# Designing a minibinder for an archaeal transcriptional repressor

A tyrosine on one of this archaeal transcriptional repressor's helices marks the site, with an arginine next door and a second tyrosine on a nearby strand. Facing them is a 68-residue helical minibinder. Every structure and outcome here is a computed prediction, and none comes from an assay.

Target: MIINKKRWTAQKVVVMDFLKSVKTHPTAEMVFNEVKAKLPNITLATVYRNLNSLAEDGAILRLEINKEYHYDADTSYHQHCVCKKCGKISDVFQKEITKYALKKLEAEFYPESVNIVYFGTCKECYRRTKNDKQKSTKL

Starting binder: MSRLKRAVIAFFRRLGLGGLVAEDDDVTADDLLEALAYKRKGPMSPEELRRFKRRMLRRVEANARRAQ

Backbone model:
Amino acid sequence: MIINKKRWTAQKVVVMDFLKSVKTHPTAEMVFNEVKAKLPNITLATVYRNLNSLAEDGAILRLEINKEYHYDADTSYHQHCVCKKCGKISDVFQKEITKYALKKLEAEFYPESVNIVYFGTCKECYRRTKNDKQKSTKL
Amino acid sequence: MSRLKRAVIAFFRRLGLGGLVAEDDDVTADDLLEALAYKRKGPMSPEELRRFKRRMLRRVEANARRAQ
Repeated sequence: MIINKKRWTAQKVVVMDFLKSVKTHPTAEMVFNEVKAKLPNITLATVYRNLNSLAEDGAILRLEINKEYHYDADTSYHQHCVCKKCGKISDVFQKEITKYALKKLEAEFYPESVNIVYFGTCKECYRRTKNDKQKSTKL
Repeated sequence: MSRLKRAVIAFFRRLGLGGLVAEDDDVTADDLLEALAYKRKGPMSPEELRRFKRRMLRRVEANARRAQ
């Protein structure tokens, strides 16, 4: 098998370094705001091009969450939780769930990937809701 | 830099999005229109993206004619 080698530009290296350093699942605008310190002349349009090129090449994941693209340097099988209260996106590493979803698809379809996203309330927001109810009761 | 890219950049500036573009960056007019699509509409199918780009290109051309 011949493996195509693709050299990363300095811009892609900076973007990848940032994505590997965080677990926040940033949008393109968040990536832009962070990499601009090292690449002061970079534009948001250039950040979009670099991110989408990296995703097309399989170096990162491009995820559709809350009607935005979010990017994740971890390409392993895993899942995401989205808090409906605060919008926080967190990782869940249950690779057998992803393997099972791909294996058990019974459709006229050849899956290349699956994105499993859970929507609910994170522990912090749940705790805040309980505290608000306690305050109202005391009043 | 192509005439089309200049026209697209001018259009971005009329929209107040001039901070998102530069004449000397390495992106094409098509890259700019795609970035606009994601910024305004978010994720979309390839067909939706083509339709968006076509609509925006008409607006870019109309903006360029008004500058004459």

Mutations are always in the binder. Each variant is made from, and compared with, the incumbent, meaning the best design so far.

## The binder's loops and second helix

Q: Is L20S/D25E/L32D worth pursuing for binding?

A: No, it is predicted to bind far worse, and no reliable pose emerges. In the binder's first loop, L20 rests against target L44 and D25 hydrogen-bonds to target T43, while L32 in the second helix grazes target A45. Losing two hydrophobic side chains or lengthening the acid could each be responsible.

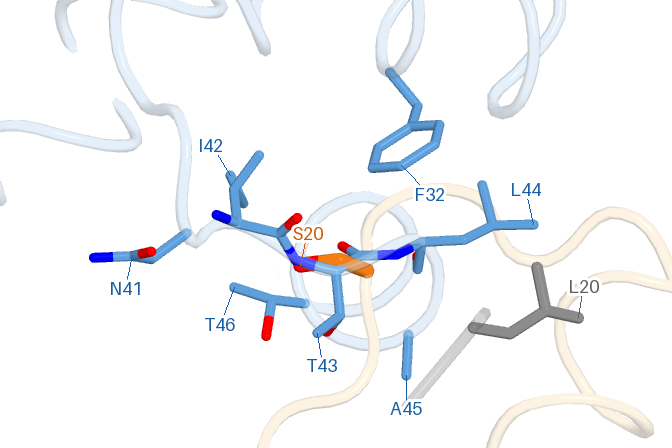
L20S overlaid on the earlier pose near target T43, L44 and A45, with the old side chain gray, the new one orange and target residues blue. These views use one predicted model apiece and draw its polar contacts as dashes; the description keeps to bonds found in a majority of the models.

Q: Is the interaction likely to be reinforced by A22L/Y38I/P43D?

A: No, it is likely badly undermined, with no convincing placement. Binder A22 only brushes the target, but Y38 lies against target Y48 and Y69, and P43, in the loop after the second helix, nestles among target E64, K67, E68 and Y69. An aspartate near two glutamates may be repelled, though nothing isolates that effect.

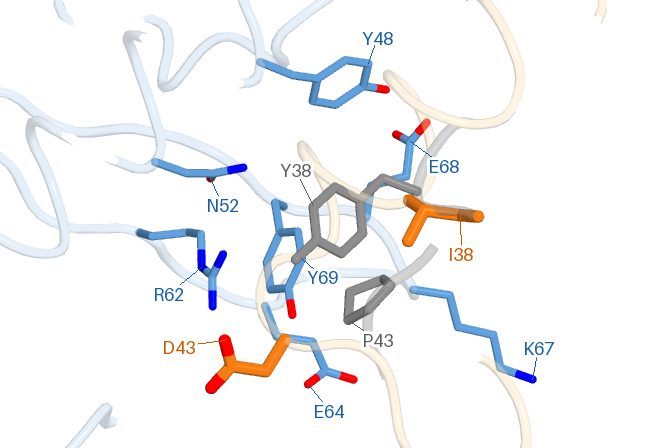
P43D and Y38I overlaid on the earlier pose beside target Y48, E64, E68 and Y69.

Q: Is A22K/D26E likely to harm binding?

A: Yes, it is likely very harmful, and the model cannot settle on a complex. Binder D26 engages target R49 through a backbone hydrogen bond and a salt bridge. Glutamate keeps the charge but changes the reach, while lysine puts a positive charge near target T43. Either might unsettle the loop.

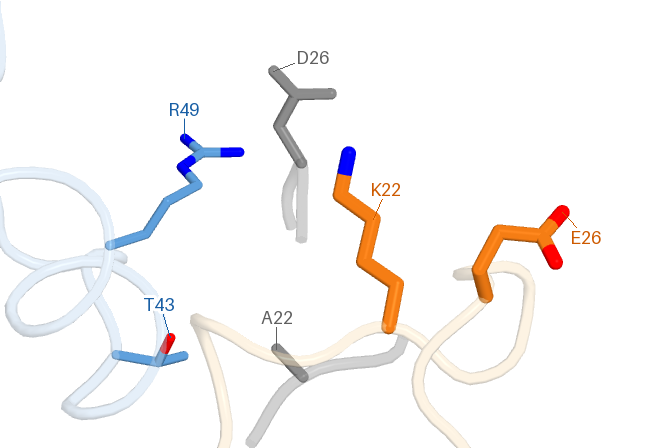
A22K and D26E overlaid on the earlier pose near target T43 and R49.

Q: Does the binder attach better after V21H/Y38F/P43S?

A: No, it is predicted to attach far less well, with no dependable pose. Binder V21, at the fringe of target T43, turns polar, and Y38 loses its hydroxyl. Serine also lacks the rigid ring that P43 sets against target Y69 and its neighbours. The three effects cannot be separated.

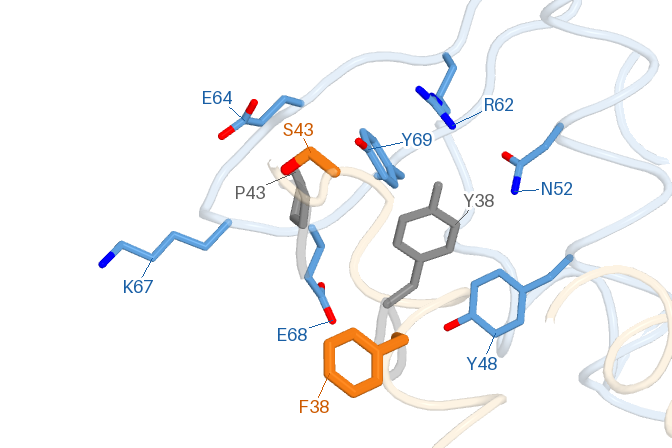
P43S and Y38F overlaid on the earlier pose near target Y48, E64 and Y69.

Q: Should V27W/A35M go into affinity maturation?

A: No, the pair seems to undermine predicted binding severely, leaving no trustworthy pose. Binder V27 meets target T46 and R49, and A35 sits against target A45 and Y48. Both replacements are much larger, so crowding against the target helix is a reasonable guess.

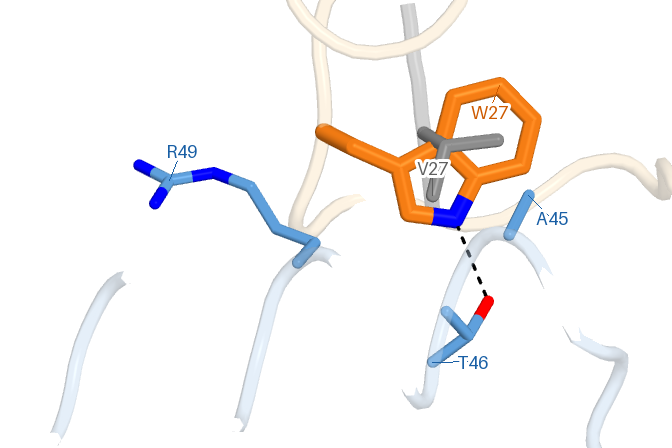
V27W beside target A45, T46 and R49.

## Around the target's L44 and Y48

Q: Could L20F/Y38Q give the binder a tighter hold?

A: Yes, the predicted hold is tighter, and this becomes the incumbent. Binder F20 keeps the contact with target L44 and adds a backbone-to-backbone hydrogen bond with target A45. Binder Q38 still lies against target Y48 and Y69, and now hydrogen-bonds to target N52 and Y71. Its flexible amide can both donate and accept, which suits these polar neighbours, but the mutations share the credit.

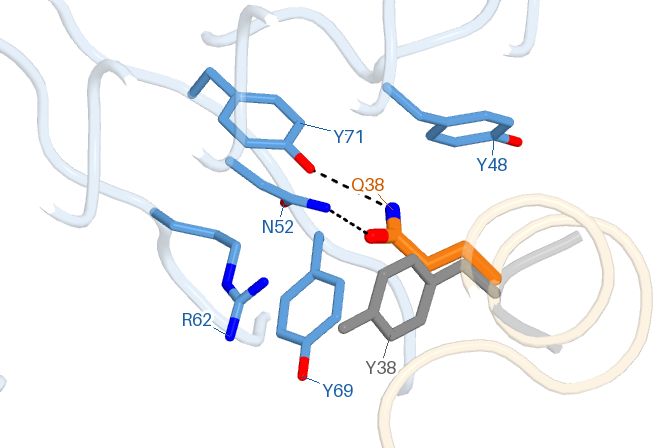
Y38Q among target Y48, N52, Y69 and Y71.

Q: Is F20H worth pursuing for binding?

A: No, it is predicted to bind far worse and has no reliable pose. This single mutation replaces the ring against target L44 with a smaller, more polar one. Since leucine also supports a pose here, hydrophobic character seems to matter more than having a ring.

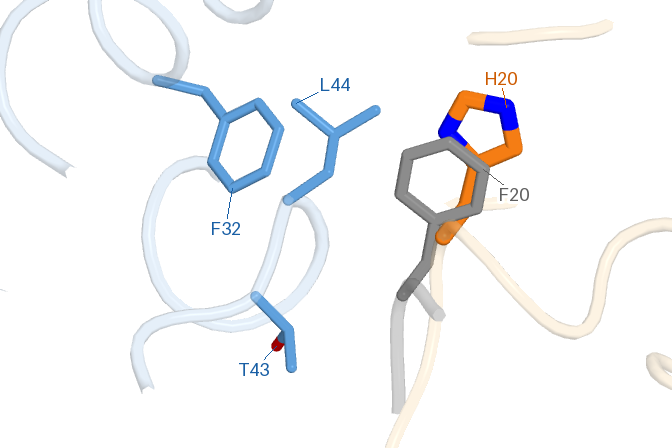
F20H near target F32, T43 and L44.

## The first helix and the interface edges

Q: Is the interaction likely to be reinforced by F12L?

A: No, it is likely left as is, and the incumbent stays. Position 12 is in the binder's first helix, where neither residue makes a lasting contact with the target.

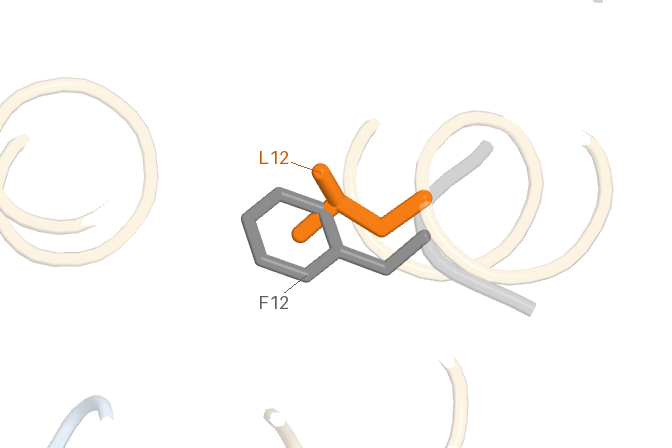
F12L, with no target residue close enough to draw.

Q: Is V27I/D30E likely to harm binding?

A: No, it is likely neutral, and is not kept. Binder V27 touches target T46 in the incumbent, whereas I27 meets target A45 and R49. Binder F20 gains contact with target A45 and Y48, and binder K39 with that same tyrosine. However, binder D26 and D31 lose their salt bridges to target R49, which may offset the packing. Position 30 stays out of steady contact.

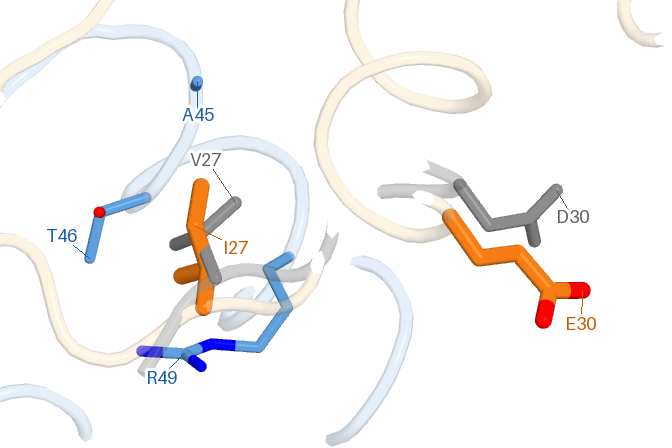
V27I and D30E with target A45, T46 and R49.

Q: Does the binder attach better after V21S/P43Y?

A: No, it is predicted to attach far less well. Binder S21 loses valine's faint contact with target T43. Tyrosine at 43 keeps target E64 and Y69 but lets go of K67 and E68, suggesting that compact proline fits this corner better. A new contact between binder F20 and target Y48 does not compensate.

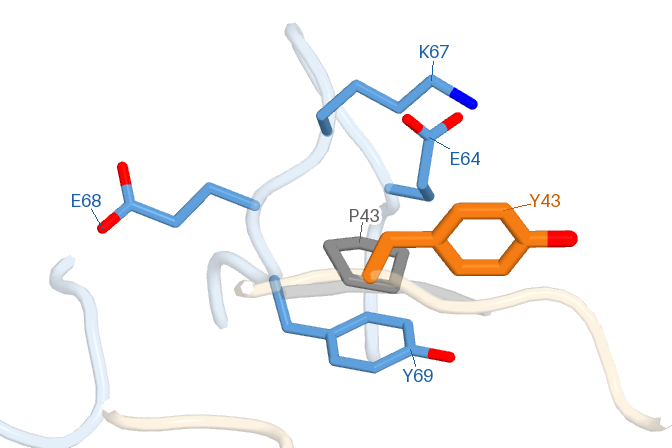
P43Y beside target E64, K67, E68 and Y69.

Q: Should F11Y/V27I/R58E go into affinity maturation?

A: Yes, the set seems to boost predicted binding and becomes the incumbent. Binder I27 again moves onto target A45 and R49, with the same packing gains and salt-bridge losses as in V27I/D30E. Positions 11 and 58, in the first and third helices, make no lasting target contact. They may act through the binder's fold or charge, but the contacts do not explain the different outcome.

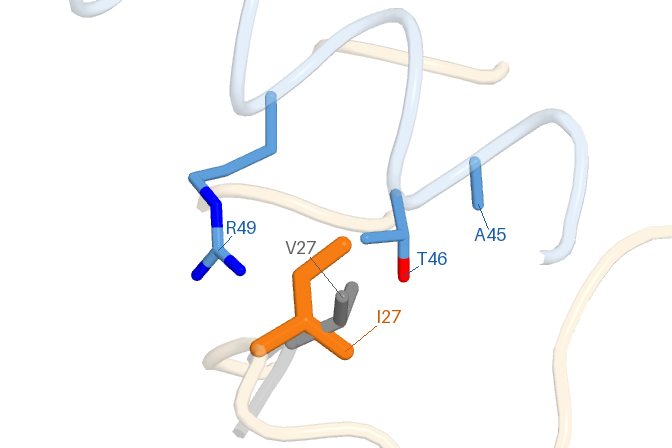
V27I against target A45, T46 and R49.

Q: Could F12L give this incumbent a tighter hold?

A: Yes, this time the predicted hold is tighter, and the mutation is kept. Binder L12 still makes no steady target contact, but binder V21 now rests against target A45. Perhaps the smaller side chain lets the loop settle differently. A mutation that is neutral in one background can help in another.

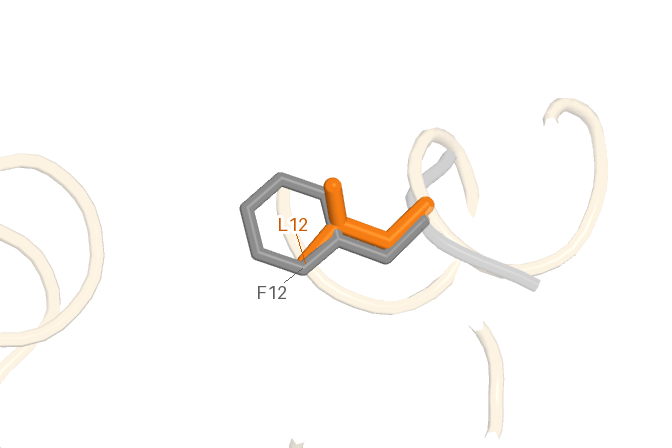
F12L in the updated binder, with no target residue near enough to draw.

## The faces meeting the target's Y48 and E29

Q: Is F20H/E34K/A35Y worth pursuing for binding?

A: No, it is predicted to bind far worse, with no credible placement. Binder F20 now spans target L44, A45 and Y48, and histidine there has already been costly alone. That obscures the effects of reversing binder E34's charge near target N52 and R62, and of enlarging binder A35 against target Y48.

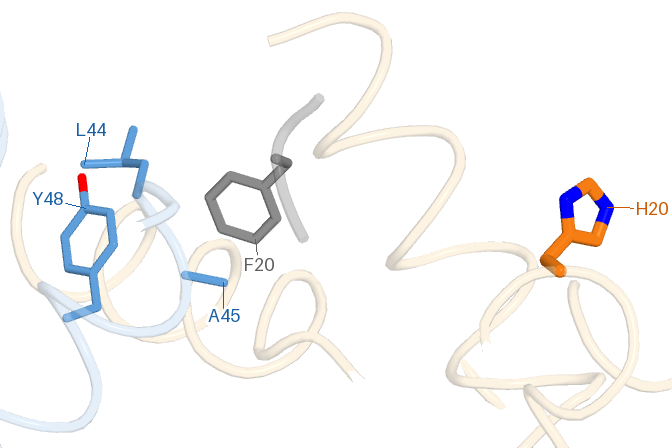
F20H overlaid on the earlier pose beside target L44, A45 and Y48.

Q: Is the interaction likely to be reinforced by K39Y?

A: No, it is likely badly undermined. Binder K39, in the second helix, forms a salt bridge with target E29 and lies along target L44 and Y48. Tyrosine keeps no steady contact, and the binder shifts position. The missing positive charge is a plausible cause.

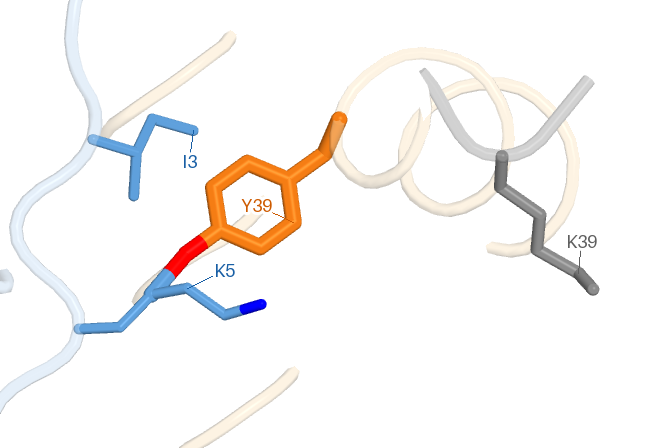
K39Y near target I3 and K5, with the old binder overlaid on the new pose.

Q: Is K39R/L49F likely to harm binding?

A: No, it is likely neutral, so the incumbent stays. Arginine, also long and positive, preserves the salt bridge to target E29 and the contacts with target L44 and Y48. Binder position 49, in the third helix, has no lasting target contact either way.

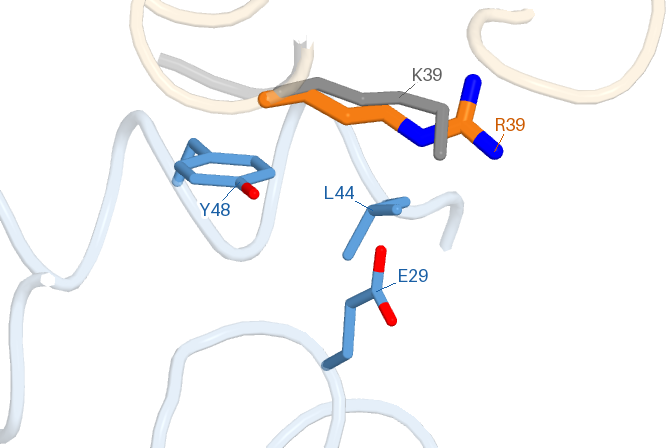
K39R with target E29, L44 and Y48.

## The target's T43 and neighbouring contacts

Q: Does the binder attach better after D25Q?

A: No, it is predicted to attach far less well, with no dependable pose. Binder D25 hydrogen-bonds to target T43 and fits against both it and target T46. Glutamine is longer and uncharged. The earlier glutamate variant also loses its pose, so length may matter, although that one carries other mutations.

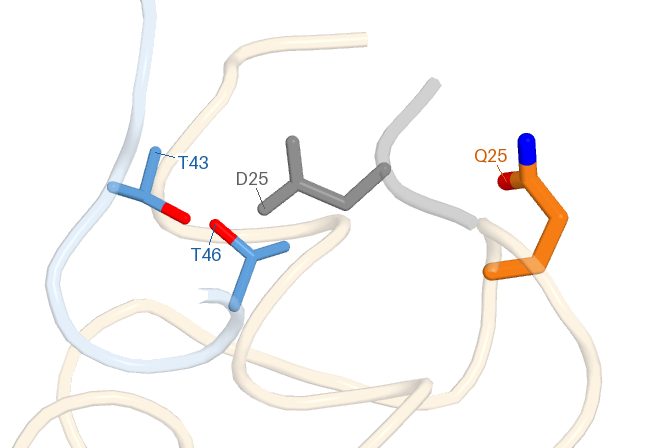
D25Q overlaid on the earlier pose beside target T43 and T46.

Q: Should V21L/A22N go into affinity maturation?

A: No, the pair seems to undermine predicted binding severely, and no convincing complex forms. Binder V21 touches target A45, and binder A22 skims target T43. Both grow, which may crowd the loop or alter its shape.

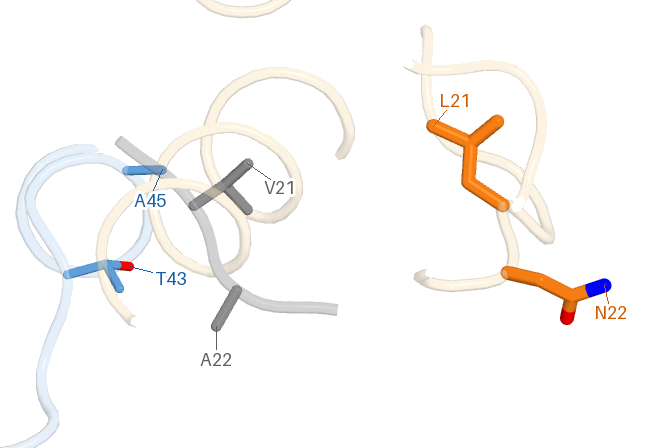
V21L and A22N overlaid on the earlier pose near target T43 and A45.

Q: Could K39Y/K41P/L49F give the binder a tighter hold?

A: No, the predicted hold is much looser. Here binder Y39 does touch target E29, L44 and Y48, but without a salt bridge, again pointing to charge. Binder positions 41 and 49 make no steady contact, though proline could distort the second helix.

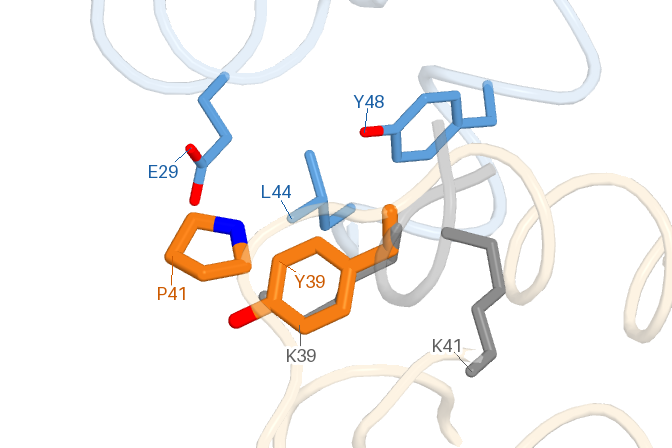
K39Y and K41P with target E29, L44 and Y48.

Q: Is V21W/D25H/A35V worth pursuing for binding?

A: No, it is predicted to bind far worse, without a reliable pose. Three small binder residues grow: V21 against target A45, D25 against target T43 and T46, and A35 against target Y48. Crowding or loss of the aspartate's hydrogen bond could be responsible.

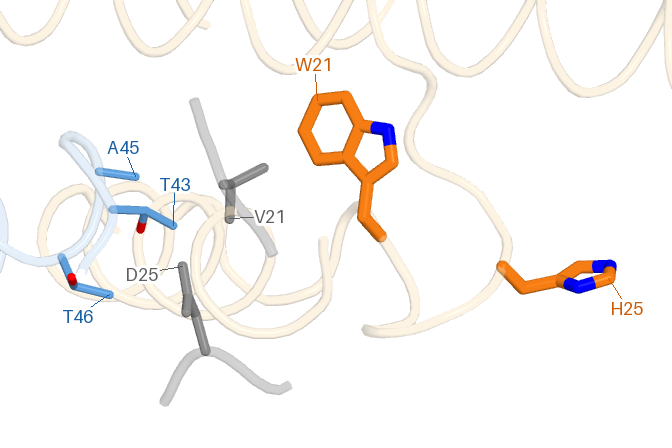
D25H and V21W overlaid on the earlier pose near target T43, A45 and T46.

## The whole interface

The best design carries F11Y/F12L/L20F/V27I/Y38Q/R58E. It is predicted to bind far better than the start, with a confidently modelled interface.

Final binder: MSRLKRAVIAYLRRLGLGGFVAEDDDITADDLLEALAQKRKGPMSPEELRRFKRRMLERVEANARRAQ

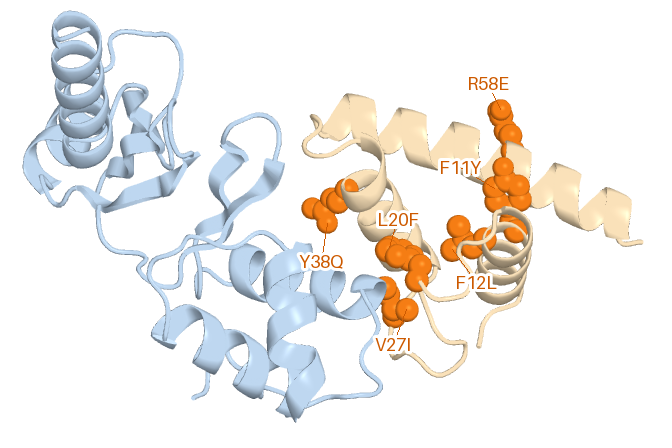
The final complex, with the target pale blue, the binder pale orange and side chains that differ from the start as orange spheres.

The predictions favor a binder loop that fits closely along the target's T43 to R49 stretch. That means hydrophobic F20 over target L44, A45 and Y48, short acidic D25 at target T43, and branched V21 and I27 against target A45. Binder D26 and D31 stay in contact with target R49, though their salt bridges appear dispensable.

Along the binder's second helix, they favor small A35 against target Y48, Q38 between target Y48 and Y69 with a hydrogen bond to target N52, and lysine or arginine at 39 for target E29. Just beyond, binder P43 suits the corner formed by target E64, K67, E68 and Y69.

Single mutations argue against histidine at binder position 20, glutamine at 25 and tyrosine at 39. Combined mutations suggest, less firmly, avoiding extra bulk at 21, 22 and 35 and leaving the proline at 43 in place.